User: The target is a DUF5050 domain-containing protein from Lachnospiraceae, possibly just one domain of it: MDALILTSKISFDGENIFYKNRQSVLTRYNVSRGETTLYENIIARDFCMDEQSIYYVSRTDGGGVYSCDKDGNNKKLIGNVPAMSVTCDADNIYVLAGESGKEIVFSKSGW

The starting binder is a nanobody, numbered sequentially along its chain: DVQLQASGGGSVQAGGSLRLSCVASQNLDIFLFMGWYRQVPGSQRERVALIIQDRGYYAGSVEGRFTISRDNAKNSIYLQMNNLKPEDSAVYYCRAKSTPDYWGQGTQVTVSS

Structure prediction before any mutation:
């Protein structure tokens, strides 16, 4: 069963529910069409979103923190840092670094 | 396997209220969302309300009149239906989104003028 475990982050934009499946693949469910889309190339430790973008900590590609649009295109490396989590607000992306637990801040306007 | 038991339907005059209940056989936290749908004969089932974690989302025709809620301790969701109108008459089904989807058997709501 691929049911969501609610201890994971969920994001809903009024049309699509975004979550990680059990294999950590970023997934969206369109509530109107009843369609599930897997982002097969986005295997994430953590993610967050704003109105335009998905920000994620990759489990693949040697790790790192990336952004992409909401369809998974236009991937950009934000930081080549081993990270455990990512959150964001209007101006910044906040990343919790691996073993140190240090918070690293990336400006949305500076990359 | 998951079973959903819907209840609380009945007959009511326009302007009245009803509360629907849906009890799941498992903890609600395993579902992506739960919700209420309704269907009149000859039409497709339509979405009435969803609850995603603890936040409710509503079809425009019921917003402000209906409230969806959940009680994890009772493995239940509810639909409080206020200011009922004849066009709200339908069979109401609860849904728990998983793989596969789970649906209750339905409960009839009839609103008379």
């Amino acid at each position: 069963m691929d049911a969501l475990i609610l201890t994971s982050k969920i994001s809903f934009d009024g049309e699509n529910i975004f979550y990680k499946n059990r294999q950590s693949v970023l997934t969206r469910y369109n509530v109107s069409r009843g369609e599930t889309t897997l982002y097969e190339n986005i295997i994430a430790r953590d993610f967050c979103m704003d109105e335009q973008s998905i920000y994620y900590v990759s489990r693949t590609d040697g790790g790192g923190v990336y952004s992409c649009d909401k369809d998974g295109n236009n991937k950009k490396l934000i930081g080549n840092v081993p990270a455990m989590s990512v959150t964001c607000d209007a101006d910044n992306i906040y990343v919790l670094a691996g073993e140190s637990g240090k918070e690293i801040v990336f400006s949305k306007s500076g990359w | 396997d998951v079973q959903l038991q819907a209840s609380g339907g009945g007959s009511v005059q326009a302007g009245g209220s009803l509360r629907l209940s849906c009890v799941a056989s498992q903890n609600l936290d395993i579902f992506l969302f739960m919700g209420w749908y309704r269907q009149v004969p000859g039409s497709q089932r339509e979405r009435v309300a969803l609850i995603i974690q603890d936040r409710g989302y509503y079809a425009g025709s019921v917003e402000g009149r209906f409230t969806i809620s959940r009680d994890n301790a009772k493995n239940s969701i509810y639909l409080q239906m206020n200011n009922l109108k004849p066009e709200d008459s339908a069979v109401y089904y609860c849904r728990a989104k998983s793989t596969p989807d789970y649906w209750g058997q339905g409960t009839q709501v009839t609103v008379s003028s």

Expert: All structures and changes in binding discussed here are computed predictions, and no measurement has confirmed them.

User: Would p.Ile52Arg/p.Lys97Arg tighten or loosen the grip on the target?

Expert: Loosen it greatly, the predictions say. In the starting design, Ile52 in CDR2 rests against the target's Ile10, Phe12 and Ile17, and Lys97 in CDR3 lies against its Tyr29. The variant has no reliable pose. A charge pushed into that hydrophobic cluster is a plausible cause, though the two substitutions cannot be judged separately.

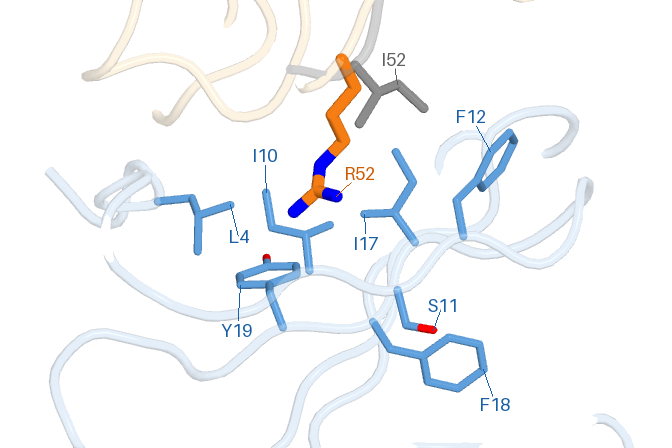
The p.Ile52Arg substitution, laid onto the earlier pose near target Ile10, Phe12 and Ile17, with the old side chain gray, the new one orange and target residues blue. In every panel, a dashed line is a polar contact in that particular model; some don't hold up in repeat predictions, and the text doesn't count them.

User: Which direction does affinity move with p.Lys97Tyr?

Expert: Downward, by prediction. The binder's lysine leans on Tyr29 in a target strand, and with tyrosine in its place the complex cannot be modelled with confidence. Aromatic rings often pair well, but this one may be too broad and rigid for the space.

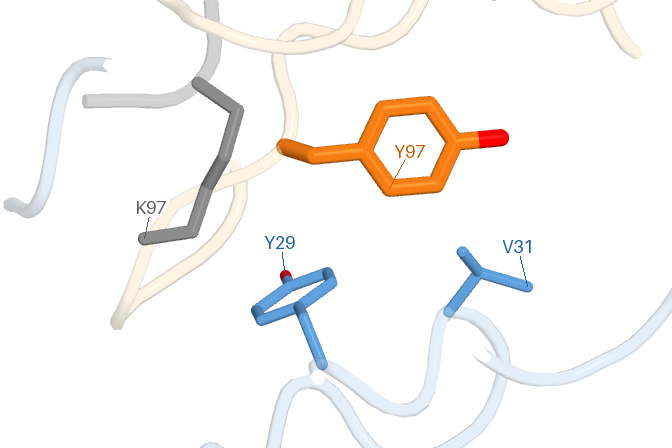
The p.Lys97Tyr substitution with target Tyr29 and Val31.

User: Does p.Ile30Leu/p.Leu32Glu improve affinity?

Expert: No, predicted affinity drops sharply. Both positions are in CDR1, where Ile30 only brushes the target's Ala3 and Leu4, while Leu32 nestles against its Ile17, Tyr19 and Tyr29. No convincing pose remains. Burying a carboxylate on that nonpolar strand surface seems the likelier problem, although neither substitution is tested alone.

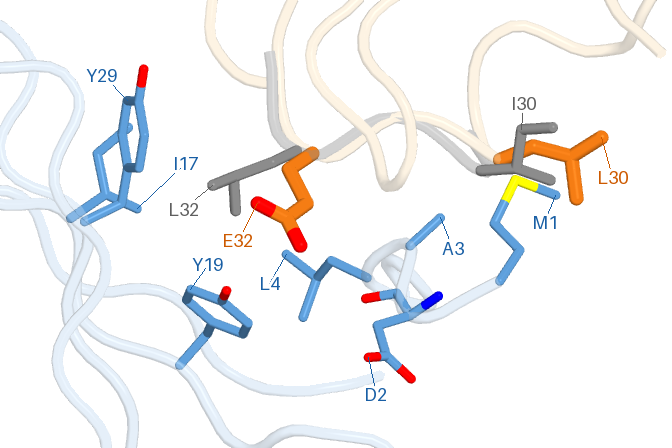
The p.Ile30Leu/p.Leu32Glu variant laid onto the earlier pose, with target Ala3, Leu4, Ile17, Tyr19 and Tyr29.

User: Would p.Ser98Asn bind better or worse than the baseline?

Expert: Neither; it is expected to bind about the same. Ser98 in CDR3 grazes the target's Met1 and Ala3, and asparagine makes no lasting contact, so there seems little to lose. The binder's framework Arg47 gains a contact with target Val31, without evident benefit. The starting design remains the baseline.

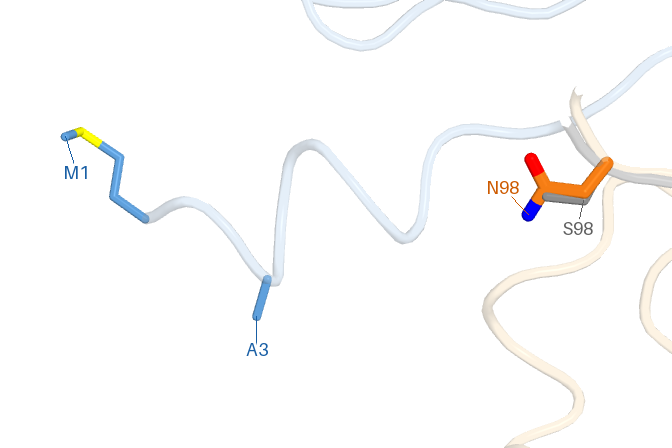
The p.Ser98Asn substitution with target Met1 and Ala3.

User: Would p.Tyr57Ala be a step backward?

Expert: No, in the model it is more like standing still. Tyr57 in CDR2 sits against the target's Phe12, and alanine still reaches it. The binder's Arg55 also settles against Phe12 and hydrogen-bonds to its backbone, perhaps making up for the missing ring. The substitution is not carried forward.

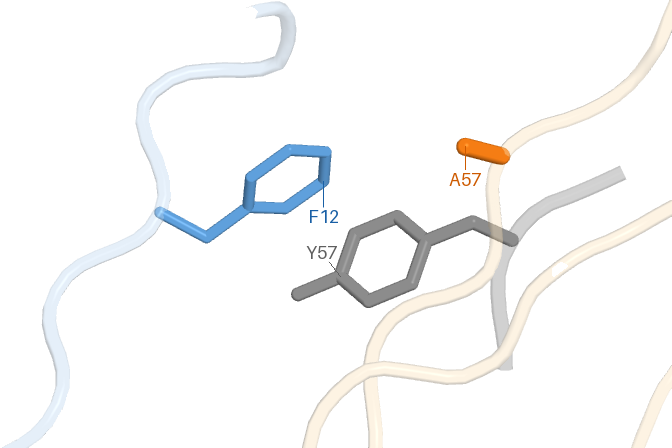
The p.Tyr57Ala substitution with target Phe12.

User: What's the binding outcome of p.Arg95Ser/p.Thr99Asn?

Expert: A predicted reduction. Within CDR3, Arg95 hydrogen-bonds to the target's Tyr29, whereas Thr99 hardly reaches its Met1 and Asp2. The variant finds no dependable pose. Serine is probably too short to replace the arginine's bond, but the asparagine may contribute to the loss too.

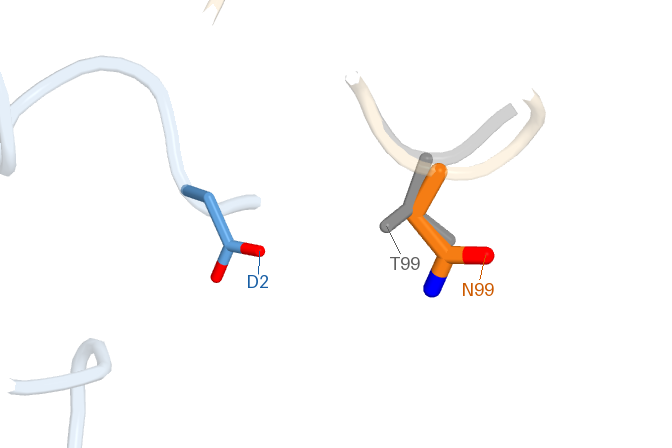
The p.Thr99Asn substitution with target Asp2.

User: Would p.Leu32Tyr/p.Thr99Ile tighten or loosen the grip?

Expert: Loosen it, and by a wide margin in the prediction. The binder's Leu32 fits against target Ile17, Tyr19 and Tyr29, with Thr99 at the fringe, and the variant's placement is uncertain. Both replacements for Leu32 have now fared badly, suggesting a spot suited to a medium aliphatic side chain, though each comes with a second substitution.

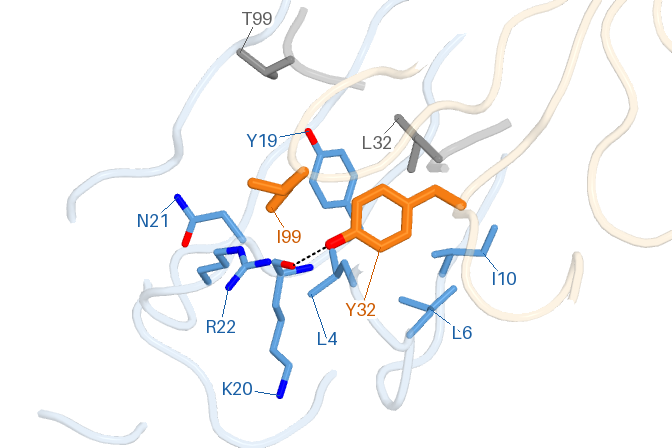
The p.Leu32Tyr/p.Thr99Ile substitutions with target Leu4, Leu6, Ile10 and Tyr19.

User: Which way does affinity move with p.Lys97Val?

Expert: Upward, as computed. Valine keeps the lysine's contact with target Tyr29. Elsewhere, binder Phe33 gains a contact with target Val31, and binder Arg47 and Gln53 form hydrogen bonds to the target backbone at Gly14 and Leu6, respectively. A compact, uncharged side chain may let the surfaces settle closer than lysine or tyrosine allows. This variant becomes the baseline.

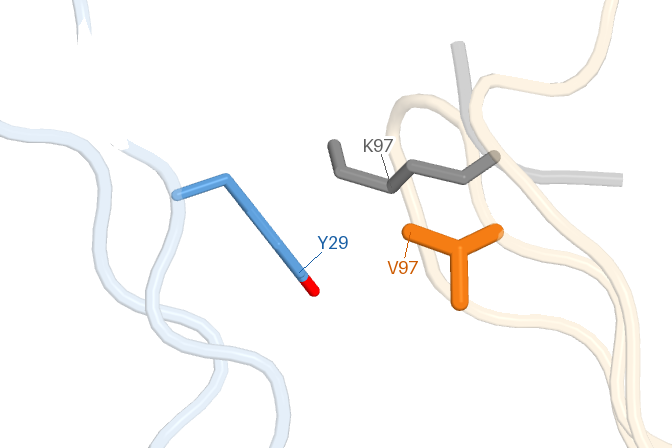
The p.Lys97Val substitution with target Tyr29.

User: Does p.Leu50Gly/p.Asp101Phe improve affinity?

Expert: No, modelled affinity falls steeply. Leu50 in CDR2 spans the target's Phe12 and Val31, and Asp101 in CDR3 hydrogen-bonds to its Tyr29. The variant has no trustworthy pose. Glycine would leave a hollow in the hydrophobic surface and phenylalanine cannot make that bond, so either or both could be responsible.

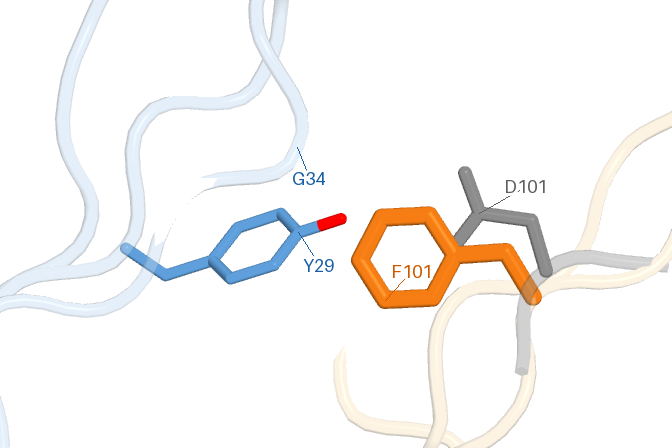
The p.Asp101Phe substitution laid onto the earlier pose, with target Tyr29 and Gly34.

User: Would p.Asp29Leu bind better or worse than the baseline?

Expert: Worse, according to the prediction. Asp29 in CDR1 rests on Leu6 in the target's N-terminal helix, while leucine only skims the stretch from Ala3 to Leu6. New contacts from binder Leu32 to target Leu4 and from binder Arg47 to target Val31 do not compensate. A greasier side chain apparently need not sit better beside a hydrophobic partner.

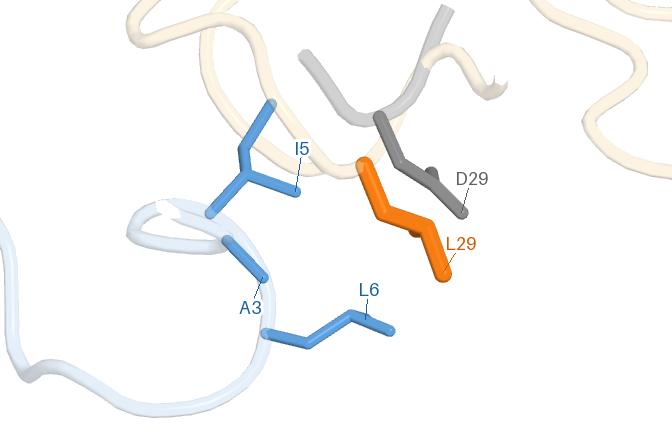
The p.Asp29Leu substitution with target Ala3, Ile5 and Leu6.

User: Would p.Phe33Tyr be a step backward?

Expert: Yes, predicted binding worsens severely. Phe33 in CDR1 lies among the target's Ile17, Tyr29 and Val31, and tyrosine leaves the complex without a credible pose. The only addition is a hydroxyl, which may be crowded or lack a hydrogen-bond partner in this largely nonpolar setting.

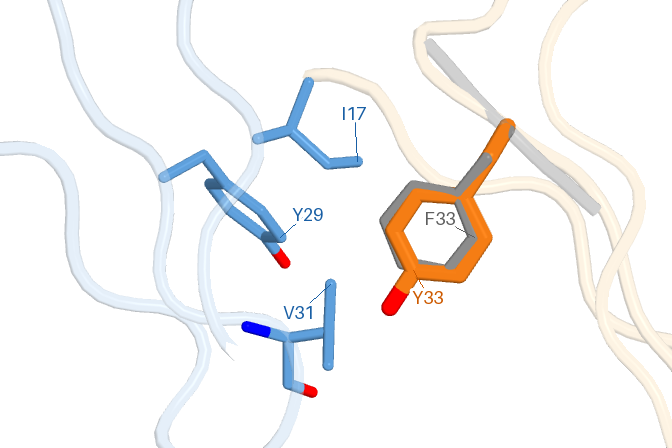
The p.Phe33Tyr substitution with target Ile17, Tyr29 and Val31.

User: What's the binding outcome of p.Leu28Met/p.Ile30Ser?

Expert: No meaningful shift is predicted. In CDR1, Leu28 lightly touches target Leu6, and Ile30 brushes Met1 and Leu6. Neither replacement holds a contact, while binder Arg47 picks up target Val31. These edge positions seem to contribute little, and the baseline is unchanged.

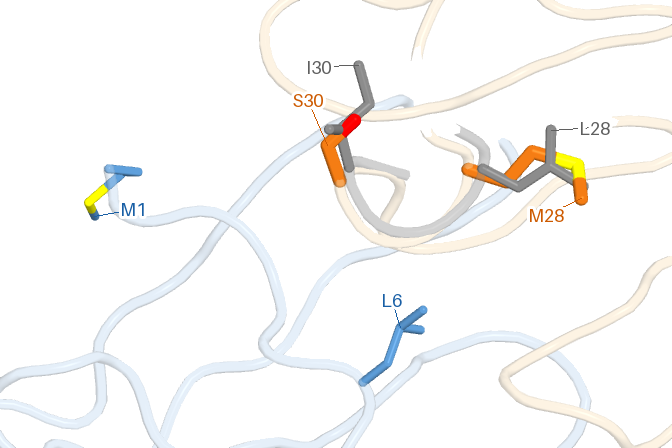
The p.Leu28Met/p.Ile30Ser substitutions with target Met1 and Leu6.

User: Would p.Arg95Val tighten or loosen the grip?

Expert: It is predicted to loosen it drastically. In this baseline, the binder's Arg95 hydrogen-bonds to the backbone of target Val31. Valine only grazes target Tyr29, and the pose shifts. Binder Tyr37 now hydrogen-bonds to Tyr29 and the Val31 backbone, but binder Leu32 loses target Ile17 and Tyr29, and binder Phe33 loses Val31. Together with the serine variant, this suggests that a long hydrogen-bond donor keeps the hydrophobic contacts aligned.

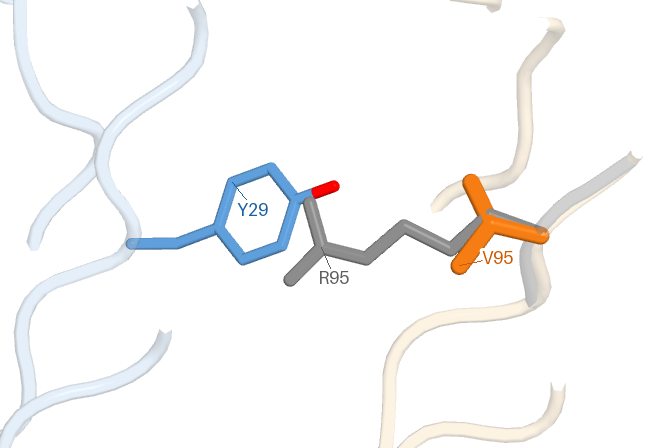
The p.Arg95Val substitution with target Tyr29, the old binder laid onto the new pose.

User: Which direction does affinity move with p.Phe33Trp/p.Asp101Gln?

Expert: Downward, in the model. Tryptophan keeps phenylalanine's contacts with target Ile17, Tyr29 and Val31, but glutamine trades the aspartate's hydrogen bond to Tyr29 for a faint touch. Binder Asp29 also loses target Leu6, and binder Leu50 and Arg95 both lose their hold on target Val31. The larger ring may fit at its neighbors' expense, though its effect cannot be separated from the glutamine's.

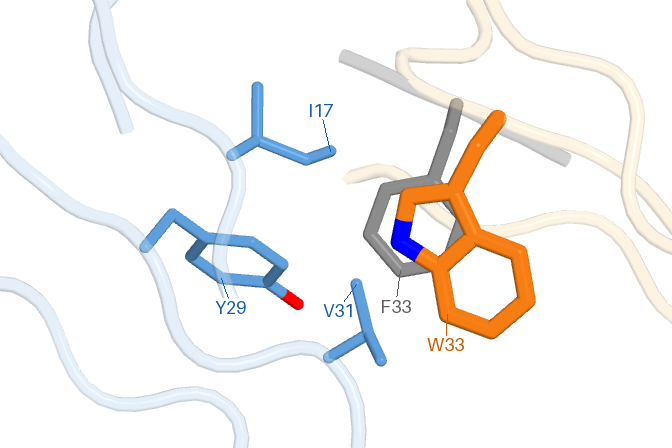
The p.Phe33Trp substitution with target Ile17, Tyr29 and Val31.

User: Does p.Gln53Gly/p.Ser98Thr improve affinity?

Expert: No, computed affinity drops. Gln53 in CDR2 hydrogen-bonds to the target backbone at Leu6 and Ser8 and leans on Ile10, none of which glycine maintains. Threonine keeps the serine's contact with target Met1. Binder Asp29 loses target Leu6, while binder Arg47 gains Val31. The missing glutamine is the more natural explanation, but this pair does not isolate it.

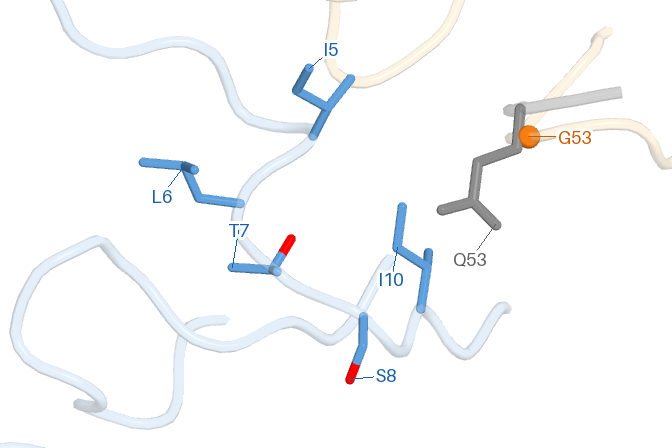
The p.Gln53Gly substitution with target Leu6, Ser8 and Ile10.

User: Would p.Thr99Ser/p.Pro100Arg bind better or worse than the baseline?

Expert: Better, the prediction says. At position 99 of CDR3, serine just brushes target Met1, as threonine does, and neither proline nor arginine at 100 has a consistent target contact. Binder Asp101 even loses its hydrogen bond to target Tyr29, so the contacts do not explain the gain. Removing proline might let the loop relax, but that is conjecture. Both substitutions join p.Lys97Val in the baseline.

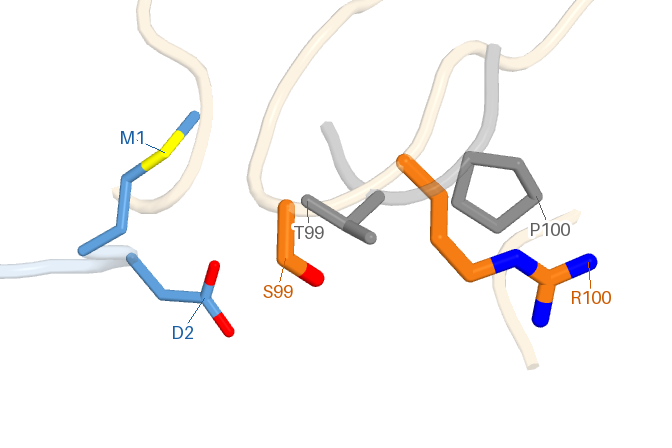
The p.Thr99Ser/p.Pro100Arg substitutions with target Met1 and Asp2.

User: Would p.Leu50Arg be a step backward?

Expert: Yes, modelled binding becomes far worse. The binder's Leu50 lies against target Phe12 and Val31, and with arginine no pose is well supported. A long, charged side chain probably suits this hydrophobic spot poorly. Given the glycine variant as well, the position seems to need moderate nonpolar bulk.

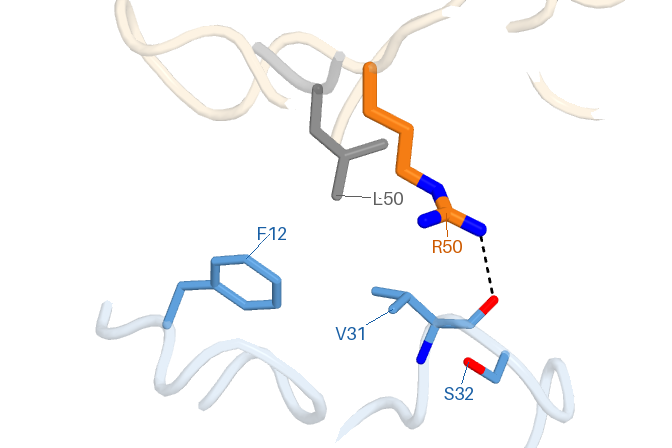
The p.Leu50Arg substitution with target Phe12, Val31 and Ser32.

User: Which design comes out best, and what does this target want from a binder?

Expert: The best carries p.Lys97Val/p.Thr99Ser/p.Pro100Arg. It is predicted to bind far better than the starting design, with moderate confidence in the modelled interface.

Its sequence is: DVQLQASGGGSVQAGGSLRLSCVASQNLDIFLFMGWYRQVPGSQRERVALIIQDRGYYAGSVEGRFTISRDNAKNSIYLQMNNLKPEDSAVYYCRAVSSRDYWGQGTQVTVSS

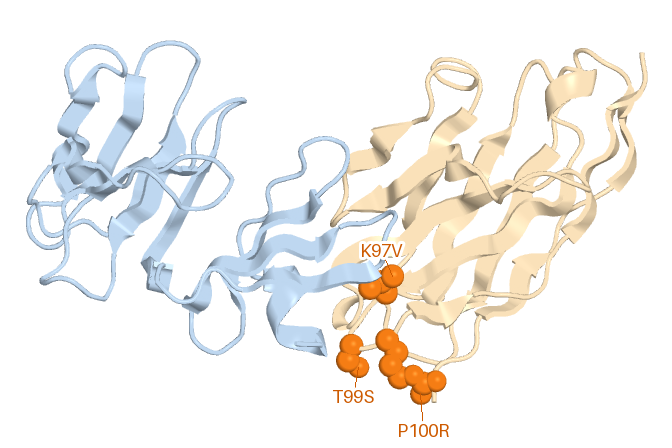
The whole final complex, with the target pale blue, the binder pale orange and the side chains that differ from the start as orange spheres.

The predictions favor a close-fitting nonpolar surface over the target's strand residues Ile17, Tyr19 and Tyr29 and its loop residues Ile10, Phe12 and Val31. On the binder, that means medium aliphatic side chains at Leu32, Leu50 and Ile52, a plain aromatic ring at Phe33, and compact Val97 against target Tyr29. The evidence for positions 32 and 52 comes only from paired substitutions.

Around that core, they favor long polar side chains that reach the target's backbone. Binder Arg95 bonds to target Val31 and also to Tyr29, and binder Gln53 bonds to target Ser8. Framework Arg47, never varied, bonds to target Gly14 and Ser32. Binder Asp29 is preferred to leucine beside target Leu6, and the Ser99 and Arg100 pair is favored for reasons that remain unclear. Binder positions 28, 30, 57 and 98 tolerate at least some change.

The predictions argue against putting charge into the hydrophobic core or hollowing it out, against tyrosine at binder positions 33 and 97, and against shortening Arg95.